A binder for this site on the nucleoside deaminase from Halorubellus litoreus has to cover a chemically mixed surface. Helices and loops present many acidic side chains, interspersed with arginines and small nonpolar patches, and any charge that gets covered needs a partner to replace the water it loses.

Target sequence: MTDLDDFDHERHVREAFELAREATARGDEPFGSVLVRDDAVVMRESNRVNTADDVRRHPELHLAHRACRELDASERAETVMYTSTEPCPMCAGGMRTAGFARVVYSVAGDEIGDFTGEHPPVRAATILGDRTTVQGPVLNDQGRAIHEAFDW

Starting design, a 91-residue minibinder: RRKKRKKKEKVSEEKASNGRTVEIYGNKNGYSLLVRNEDGSQKLTIEEAKEAIKIFLRFAKERGLTDYDFKVSLVPYDDDGVLLFISAKKR

A model of the two together, with the target as the first chain:
């Protein structure tokens, strides 16, 4: 079993960036996430709020949903989420229930607020507490560039 | 400045060099481009990005997109590649 600190964090964050870009082509906002076990991606999602017509279809929450259905609790406890953006309160709640070991993000929620005008009322770490370690920012300049490229 | 967004559908697909597929998505409000490598990655060299830009501009001419604002952005991916964002938004 690979130590979580030894995972290739930047590679996995870059995969989240690719998913964020894919979402924008479909008319969704640029958010993407992956789940990783033993330094290998096991699940991928991108934002589908507009294309699925469902405000809950953030990639983080949908991955938490899929992980609860497809992985047992011990597998989820060995899982790291890599995500282009710090999970919002809705997603952090779902992730807390899923019990992931760690989440690694690139762009903080407050930074996204600079683009959208909506700032999160609370950090993901506050909701995740002692359940899921929050690590970030990773590749922050590249993550911000995606949002600068997007027509907000 | 937050806007409501509507889903886009694929309206064009063209093969590019080295087995890449260039897809264009659109609706009444605008168009955007997605490039897919055969291996699933979206990383491009600068020359590959130039090819995709030319394909998008040709599409725009063929569709008569004269009342649109175009945006082209290259976002660094790693040491030698970029992600390409192209959109046309109706004024």
């Amino acid at each position: 079993m690979t130590d979580l600190d030894d995972f290739d964090h930047e590679r996995h964050v870059r995969e989240a960036f690719e998913l964020a870009r894919e979402a924008t082509a479909r008319g969704d906002e640029p958010f993407g996430s992956v789940l990783v076990r033993d330094d290998a991606v096991v699940m991928r999602e991108s934002n589908r709020v507009n294309t699925a017509d469902d405000v809950r279809r953030h990639p983080e929450l949908h991955l938490a949903h899929r992980a609860c259905r497809e992985l047992d609790a011990s597998e989820r406890a060995e899982t790291v989420m890599y995500t282009s953006t710090e999970p919002c309160p809705m997603c952090a709640g779902g992730m807390r229930t899923a019990g992931f070991a760690r989440v690694v993000y690139s762009v903080a929620g407050d930074e996204i607020g600079d683009f959208t005008g909506e700032h999160p009322p609370v950090r993901a770490a506050t909701i995740l507490g002692d359940r899921t370690t929050v690590q970030g920012p990773v590749l922050n300049d590249q993550g911000r560039a995606i949002h600068e490229a997007f027509d907000w | 400045r937050r806007k409501k967004r509507k889903k886009k559908e694929k309206v064009s697909e063209e093969k590019a060099s080295n087995g890449r597929t260039v897809e264009i998505y659109g609706n009444k409000n605008g168009y955007s481009l997605l490039v897919r490598n055969e291996d699933g990655s979206q990383k491009l060299t600068i020359e590959e990005a130039k090819e995709a830009i030319k394909i998008f501009l040709r599409f725009a001419k063929e569709r008569g997109l004269t009342d649109y604002d175009f945006k082209v952005s290259l976002v660094p991916y790693d040491d030698d590649g970029v992600l390409l964002f192209i959109s046309a938004k109706k004024r």

All structures and effects described here are computed predictions for the interface, not measurements. Edits always refer to the binder, and each variant is compared with the template, the best design up to that point.

Binder Lys71 hydrogen-bonds to the backbone of target Glu148 and Ala149 and rests against the latter. What does K71E do?

Predicted affinity falls steeply, and the variant cannot be placed reliably on the target. Glutamate cannot donate those hydrogen bonds and is probably repelled by this acidic region.

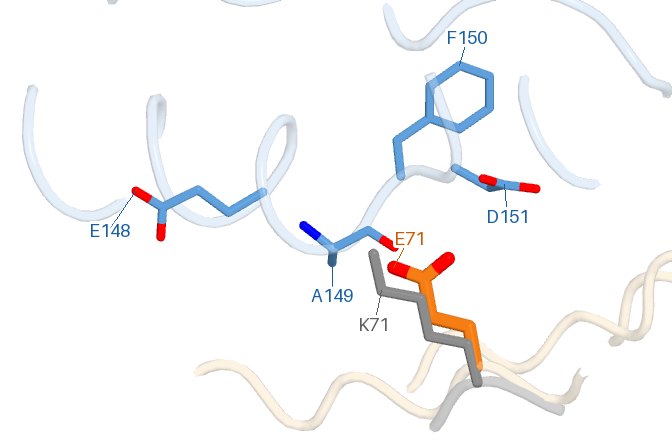
K71E is overlaid on the template's pose near target Glu148, Ala149 and Asp151, with the old side chain gray, the new one orange and target residues blue. Each close-up shows one of several predicted models, with close polar atoms joined by dashes; the discussion ignores those that don't recur across predictions.

Binder Lys7 contacts target Thr51, Lys8 pairs backbones with Arg26, Tyr25 lies against Ala25, and Ser87 has no steady partner. How does K7P+K8R+Y25W+S87R fare?

The predicted effect is positive, and this variant becomes the template. Arg8 adds contact with target Arg26 and Gly27, Trp25 spans Ala25 and Arg26, and Arg87 reaches Asp151, while Pro7 hardly engages. Broader coverage around Arg26 may explain the gain, though no edit is isolated.

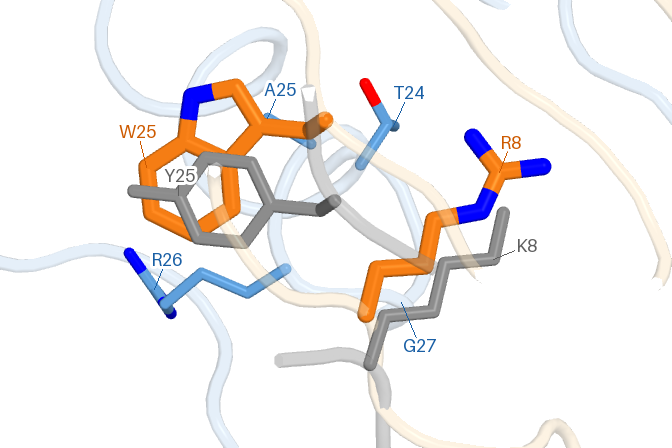
K8R and Y25W are shown with target Thr24, Ala25, Arg26 and Gly27.

Binder Arg2 forms salt bridges with target Glu29 and Glu118 and touches Thr116, while Pro76 and Asp78 only graze Gln142 and Arg14, respectively. What follows from R2K+P76Q+D78E?

The combination is computed to be strongly unfavorable. Glu78 gains a salt bridge with target Arg14 and Gln76 stays peripheral, but Lys2 loses the arginine's bridges. Those may have been worth more than the new one.

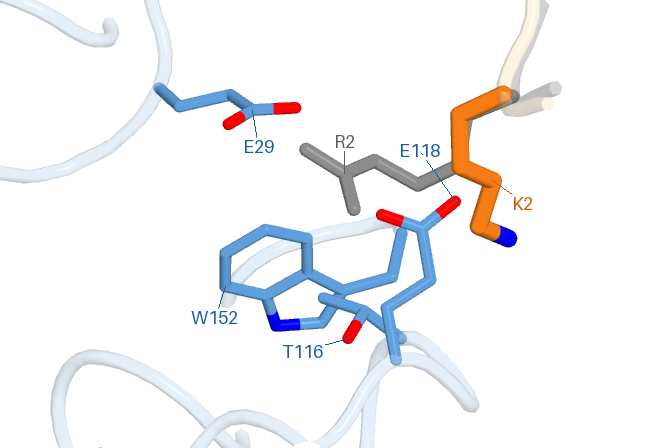
R2K is shown with target Glu29, Thr116, Glu118 and Trp152.

Binder Ser73, on the fourth strand, has no steady contact in the template. What happens with S73M?

Predicted affinity rises, and the edit is carried forward. Met73 lies across target Ala145, Glu148 and Ala149, and binder Arg87 trades Asp151 for a hydrogen bond to the Ala149 backbone. Alanines leave room on a helix face, which the longer nonpolar side chain probably fills.

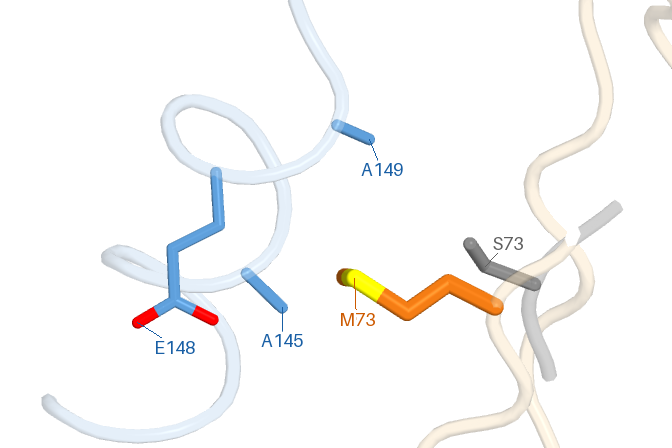
S73M is shown with target Ala145, Glu148 and Ala149.

Binder Arg5 engages target Glu29, Phe150 and Asp151, Arg8 the stretch from Thr24 to Gly27, Gln42 Glu18 and Arg21, and Lys89 Asp151. What is the effect of R5Y+R8E+Q42Y+K89R?

It is predicted to be strongly negative, with no dependable binding arrangement. Removing two arginines and adding a glutamate plausibly suits this acidic surface poorly, but the blame cannot be divided.

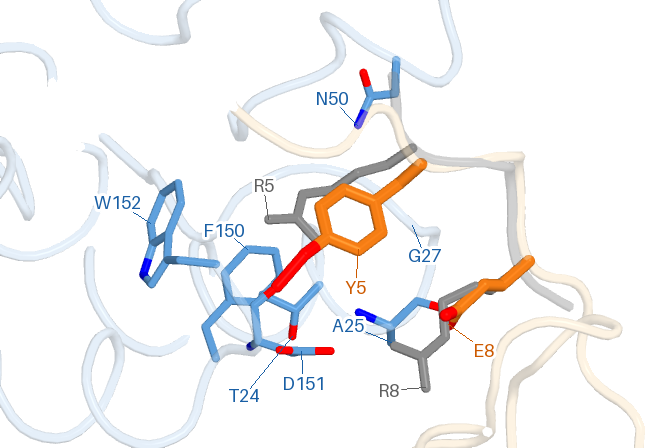
R5Y and R8E are shown with target residues including Thr24, Gly27, Phe150 and Asp151.

Binder Arg36, on the third strand, makes a salt bridge with target Glu22. How does R36K compare?

Predicted affinity holds steady, and the template stays. Lys36 only brushes Glu22, suggesting that this bridge adds little, perhaps because water competes for it.

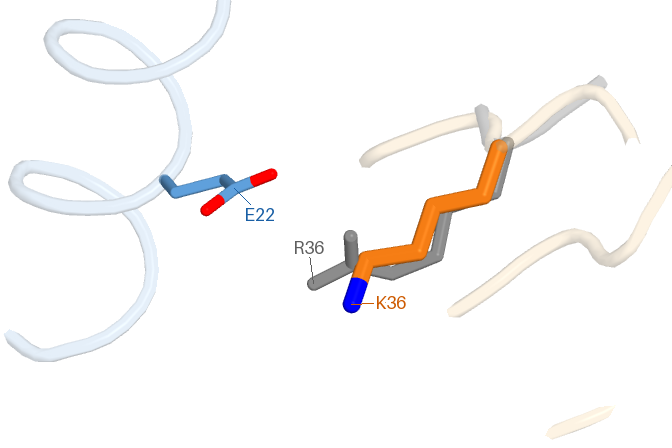
R36K is shown with target Glu22.

Binder Leu83, on the fifth strand, makes marginal contact with target Arg21. What does L83I change?

The predicted effect is neutral, so the edit is dropped. Ile83 meets target Gln142, while binder Leu34 loses touch with Arg21, and the two changes may cancel.

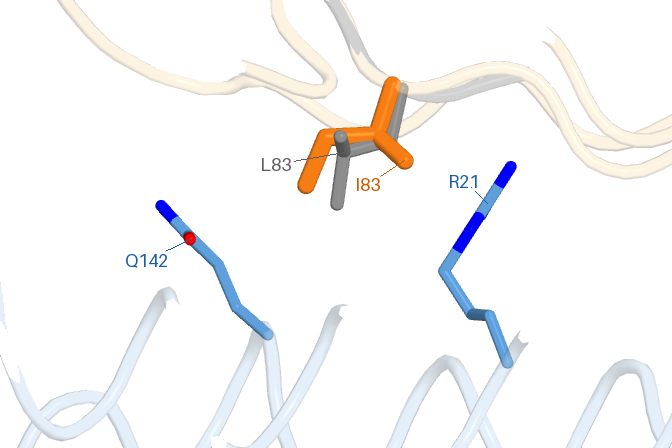
L83I is shown with target Arg21 and Gln142.

Binder Lys6 grazes target Gly27 and Leu83 grazes Arg21, while Tyr77 lies against Arg14 and hydrogen-bonds through its backbone to Arg14 and Gln142. What comes of K6E+Y77W+L83M?

This set is computed to be favorable and gives the new template. Trp77 keeps the tyrosine's contacts and adds target Phe17, Met83 settles against Arg21, and Glu6 remains marginal. The larger ring and flexible methionine probably fit more closely, though their contributions cannot be separated.

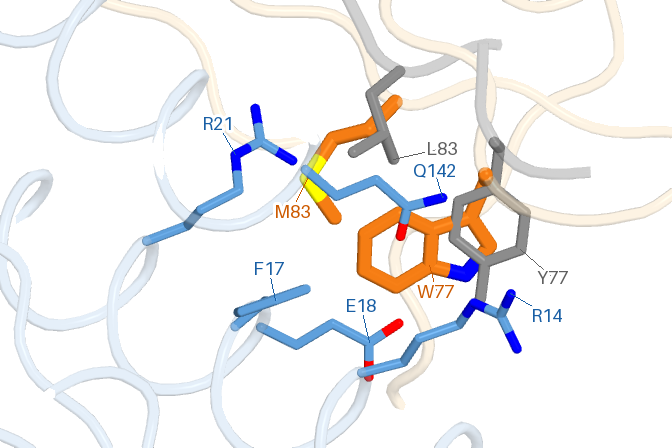
Y77W and L83M are shown with target Arg14, Phe17, Glu18, Arg21 and Gln142.

Binder Gly40 skims target Glu18, Lys71 bonds to the Glu148 backbone, and Phe85 sits among Arg21, Ile146 and Ala149. Where does G40F+K71M+F85Y lead?

Predicted affinity falls sharply. Phe40 reaches target Glu15, Glu18 and Arg44, and Tyr85 keeps the same neighbors, but Met71 only touches Ala149, and the Trp77 and Met83 contacts with target Phe17 and Arg21 disappear. The lost lysine hydrogen bond, a poorly accommodated hydroxyl or a loop deprived of glycine could each contribute.

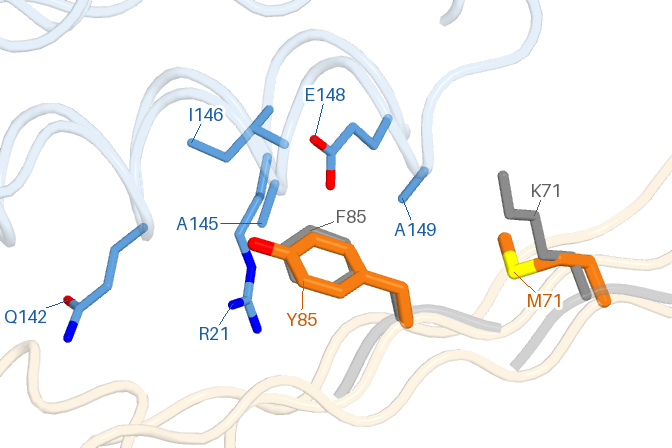
F85Y and K71M are shown with target residues including Arg21, Ile146, Glu148 and Ala149.

Binder Arg1 has no steady partner, Leu34 contacts target Arg21 and Glu22, Trp77 covers Arg14 and Phe17, and Lys89 pairs with Asp151. What about R1V+L34N+W77K+K89H?

The predicted effect is severely negative, and the model finds no convincing placement. Lys77 would put a positive charge beside target Arg14 and Asn34 would offer less nonpolar surface, both plausible contributors.

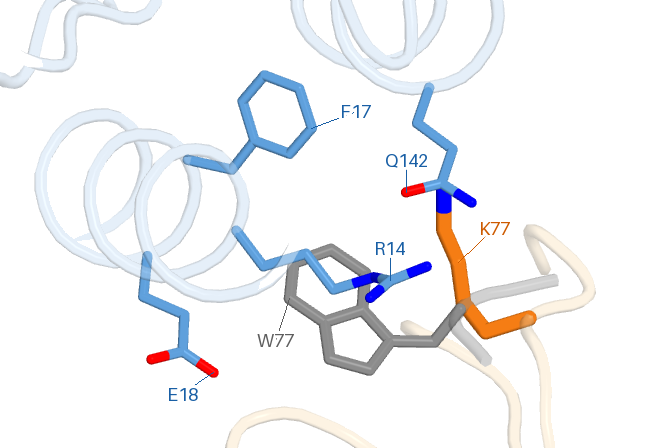
W77K is overlaid on the template's pose near target Arg14, Phe17, Glu18 and Gln142.

Binder Ser41, in a loop, lies just within reach of target Glu18. What does S41H bring?

Predicted affinity is essentially unchanged, and the edit is not kept. His41 touches target Glu15 and Glu18 and hydrogen-bonds to the latter, but these bonds may merely replace ones to water.

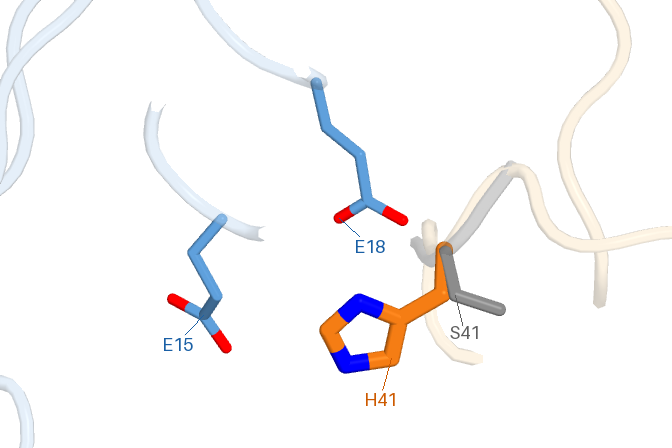
S41H is shown with target Glu15 and Glu18.

With binder Arg1 unengaged, Leu34 against target Arg21 and Glu22, and the Pro76 backbone bonded to Gln142, how does R1V+L34E+P76L do?

It is computed to be unfavorable. Glu34 forms a salt bridge with target Arg21, the Val1 backbone bonds to Glu118, and Leu76 keeps the Gln142 bond. However, binder Gln42 loses its hydrogen bonds to Glu18, and Trp77 leaves Phe17. A carboxylate near target Glu22 may unsettle the fit.

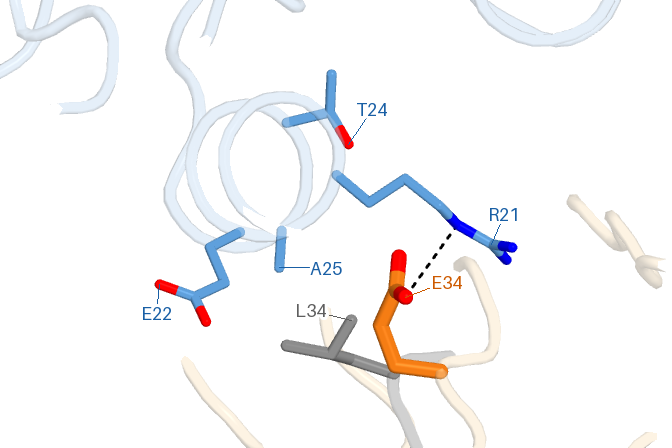
L34E is shown with target Arg21, Glu22, Thr24 and Ala25.

Binder Ser41 skims target Glu18, Gln42 hydrogen-bonds to Glu18 and Arg21, and Met73 covers Ala145, Glu148 and Ala149. What results from S41H+Q42Y+M73K?

Predicted affinity falls a long way. His41 hardly touches the target, Tyr42 gives up Arg21, and Lys73 exchanges the alanine contacts for a salt bridge with Glu148. Since S41H alone is neutral, suspicion rests on the other two edits.

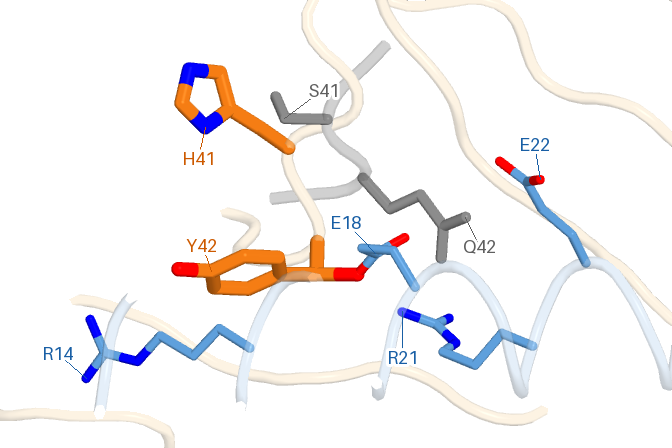
Q42Y and S41H are shown with target Arg14, Glu18, Arg21 and Glu22.

Arg1, at the binder's N-terminus, holds no lasting contact. What is the outcome of R1Q?

The computed effect is negligible, and the template stands. Gln1 only grazes target Glu118, so this end of the chain probably contributes little.

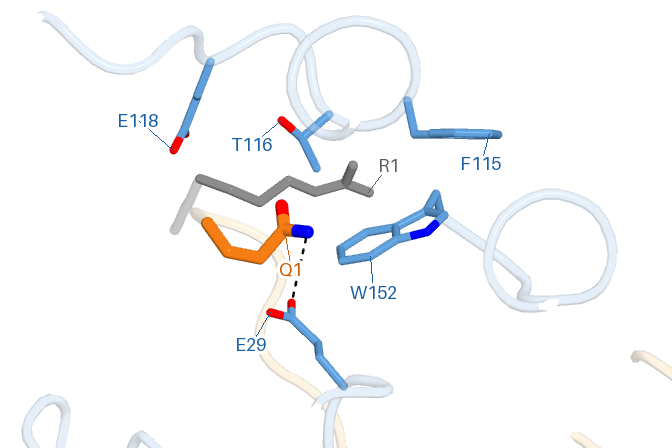
R1Q is shown with target residues including Glu29, Glu118 and Trp152.

Binder Arg8 bonds to the backbone of target Thr24 and lies along Ala25, Arg26 and Gly27, Trp25 covers Ala25 and Arg26, and Phe85 meets Arg21, Ile146 and Ala149. How does R8W+W25L+F85I compare?

The predicted effect is heavily negative. Trp8 loses target Thr24 and Ala25, Leu25 loses Arg26, and binder Arg5 no longer bridges to Glu29. Ile85 keeps the same neighbors but may fill the space less well. Thinner coverage around Arg26 is a likely contributor.

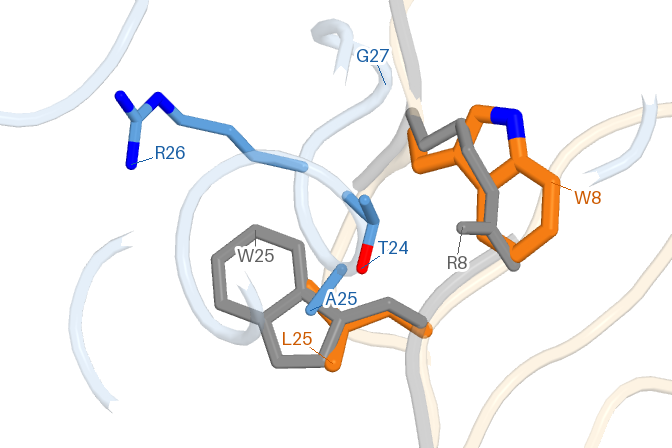
R8W and W25L are shown with target Thr24, Ala25, Arg26 and Gly27.

Binder Lys3 has no steady partner in the template. What does K3A do?

Predicted affinity stays level, and the edit is left behind. Ala3 is equally unengaged, suggesting that not every positive charge in this loop matters.

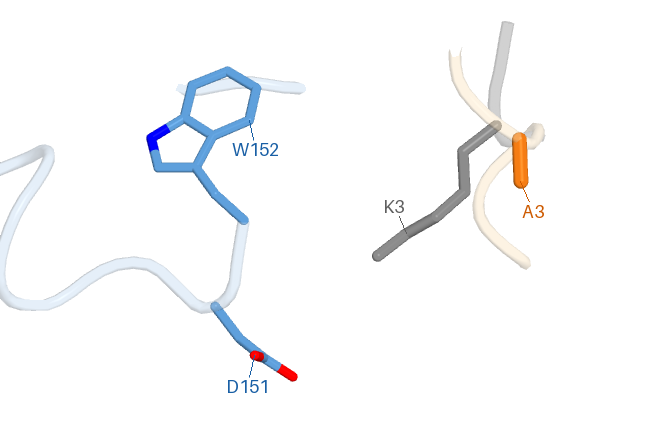
K3A is shown with target Asp151 and Trp152.

Binder Arg8 runs along target Ala25, Arg26 and Gly27 and bonds to the Thr24 backbone. What happens with R8Y alone?

Predicted affinity falls. Tyr8 retains the surface contacts and backbone pairing with target Arg26 but not the Thr24 bond, and binder Arg5 loses its bridge to Glu29. Tryptophan here shows the same losses, so arginine may both anchor and position the loop.

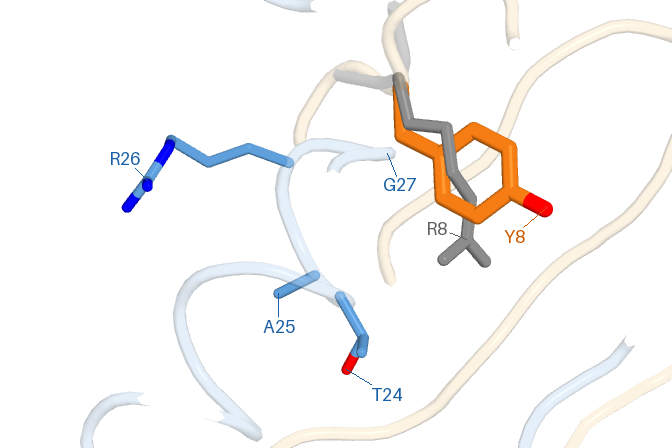
R8Y is shown with target Thr24, Ala25, Arg26 and Gly27.

Binder Arg8 holds target Thr24 through Gly27, Leu34 touches Arg21 and Glu22, Phe85 meets Arg21, Ile146 and Ala149, and Arg87 bonds to the Ala149 backbone. What follows from R8K+L34M+F85H+R87D?

The variant is computed to be unfavorable. Lys8 keeps only target Arg26, Met34 only Glu22, and His85 only Arg21. Asp87 forms a salt bridge with Arg21, but binder Gln42 lets go of that residue. The new charge pair apparently cannot repay the lost contacts.

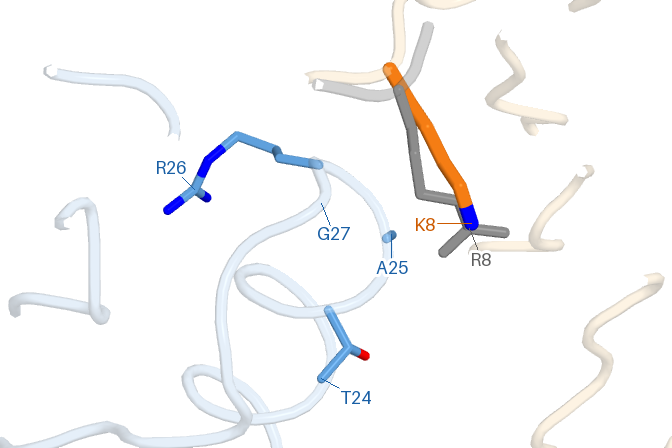
R8K is shown with target Thr24, Ala25, Arg26 and Gly27.

The best design overall carries K6E+K7P+K8R+Y25W+S73M+Y77W+L83M+S87R. Its predicted affinity is far above that of the start, and its interface is modelled with confidence.

Final design: RRKKREPREKVSEEKASNGRTVEIWGNKNGYSLLVRNEDGSQKLTIEEAKEAIKIFLRFAKERGLTDYDFKVMLVPWDDDGVMLFIRAKKR

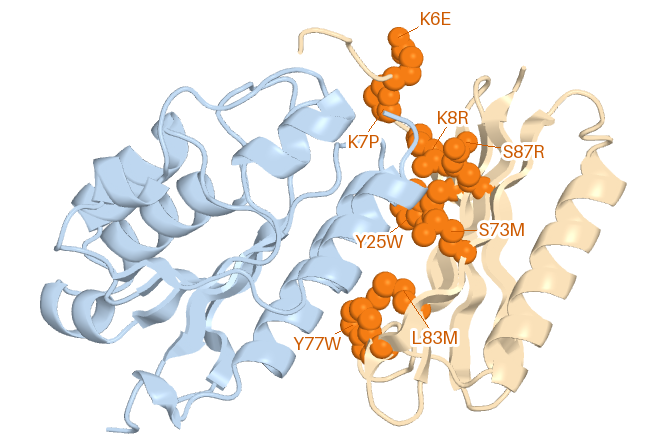
The whole final complex is shown with the target pale blue, the binder pale orange, and side chains that differ from the start as orange spheres.

For this target, the predictions favor sizeable nonpolar side chains along the binder's strands. Met73 covers target Ala145 and Ala149, Phe85 meets Arg21, Ile146 and Ala149, Trp77 spans Arg14 and Phe17, Trp25 covers Ala25 and Arg26, and Leu34 and Met83 flank Arg21. Of these, only Met73 is supported by an isolated gain.

Around that core, they favor well-placed hydrogen-bond donors: binder Arg8 at the backbone of target Thr24 and Lys71 at that of Glu148, both backed by single edits. Binder Arg5 at Glu29, Gln42 at Glu18 and Arg21, and Lys89 at Asp151 complete the polar rim, though they are changed only in combinations. Binder positions 1, 3, 36 and 41 tolerate the single edits tried.

The predictions argue against an acid at binder position 71, an aromatic ring at position 8, and, less certainly, trading nonpolar contact at positions 34, 73 or 85 for charge or polarity. A new salt bridge is no assurance of higher predicted affinity.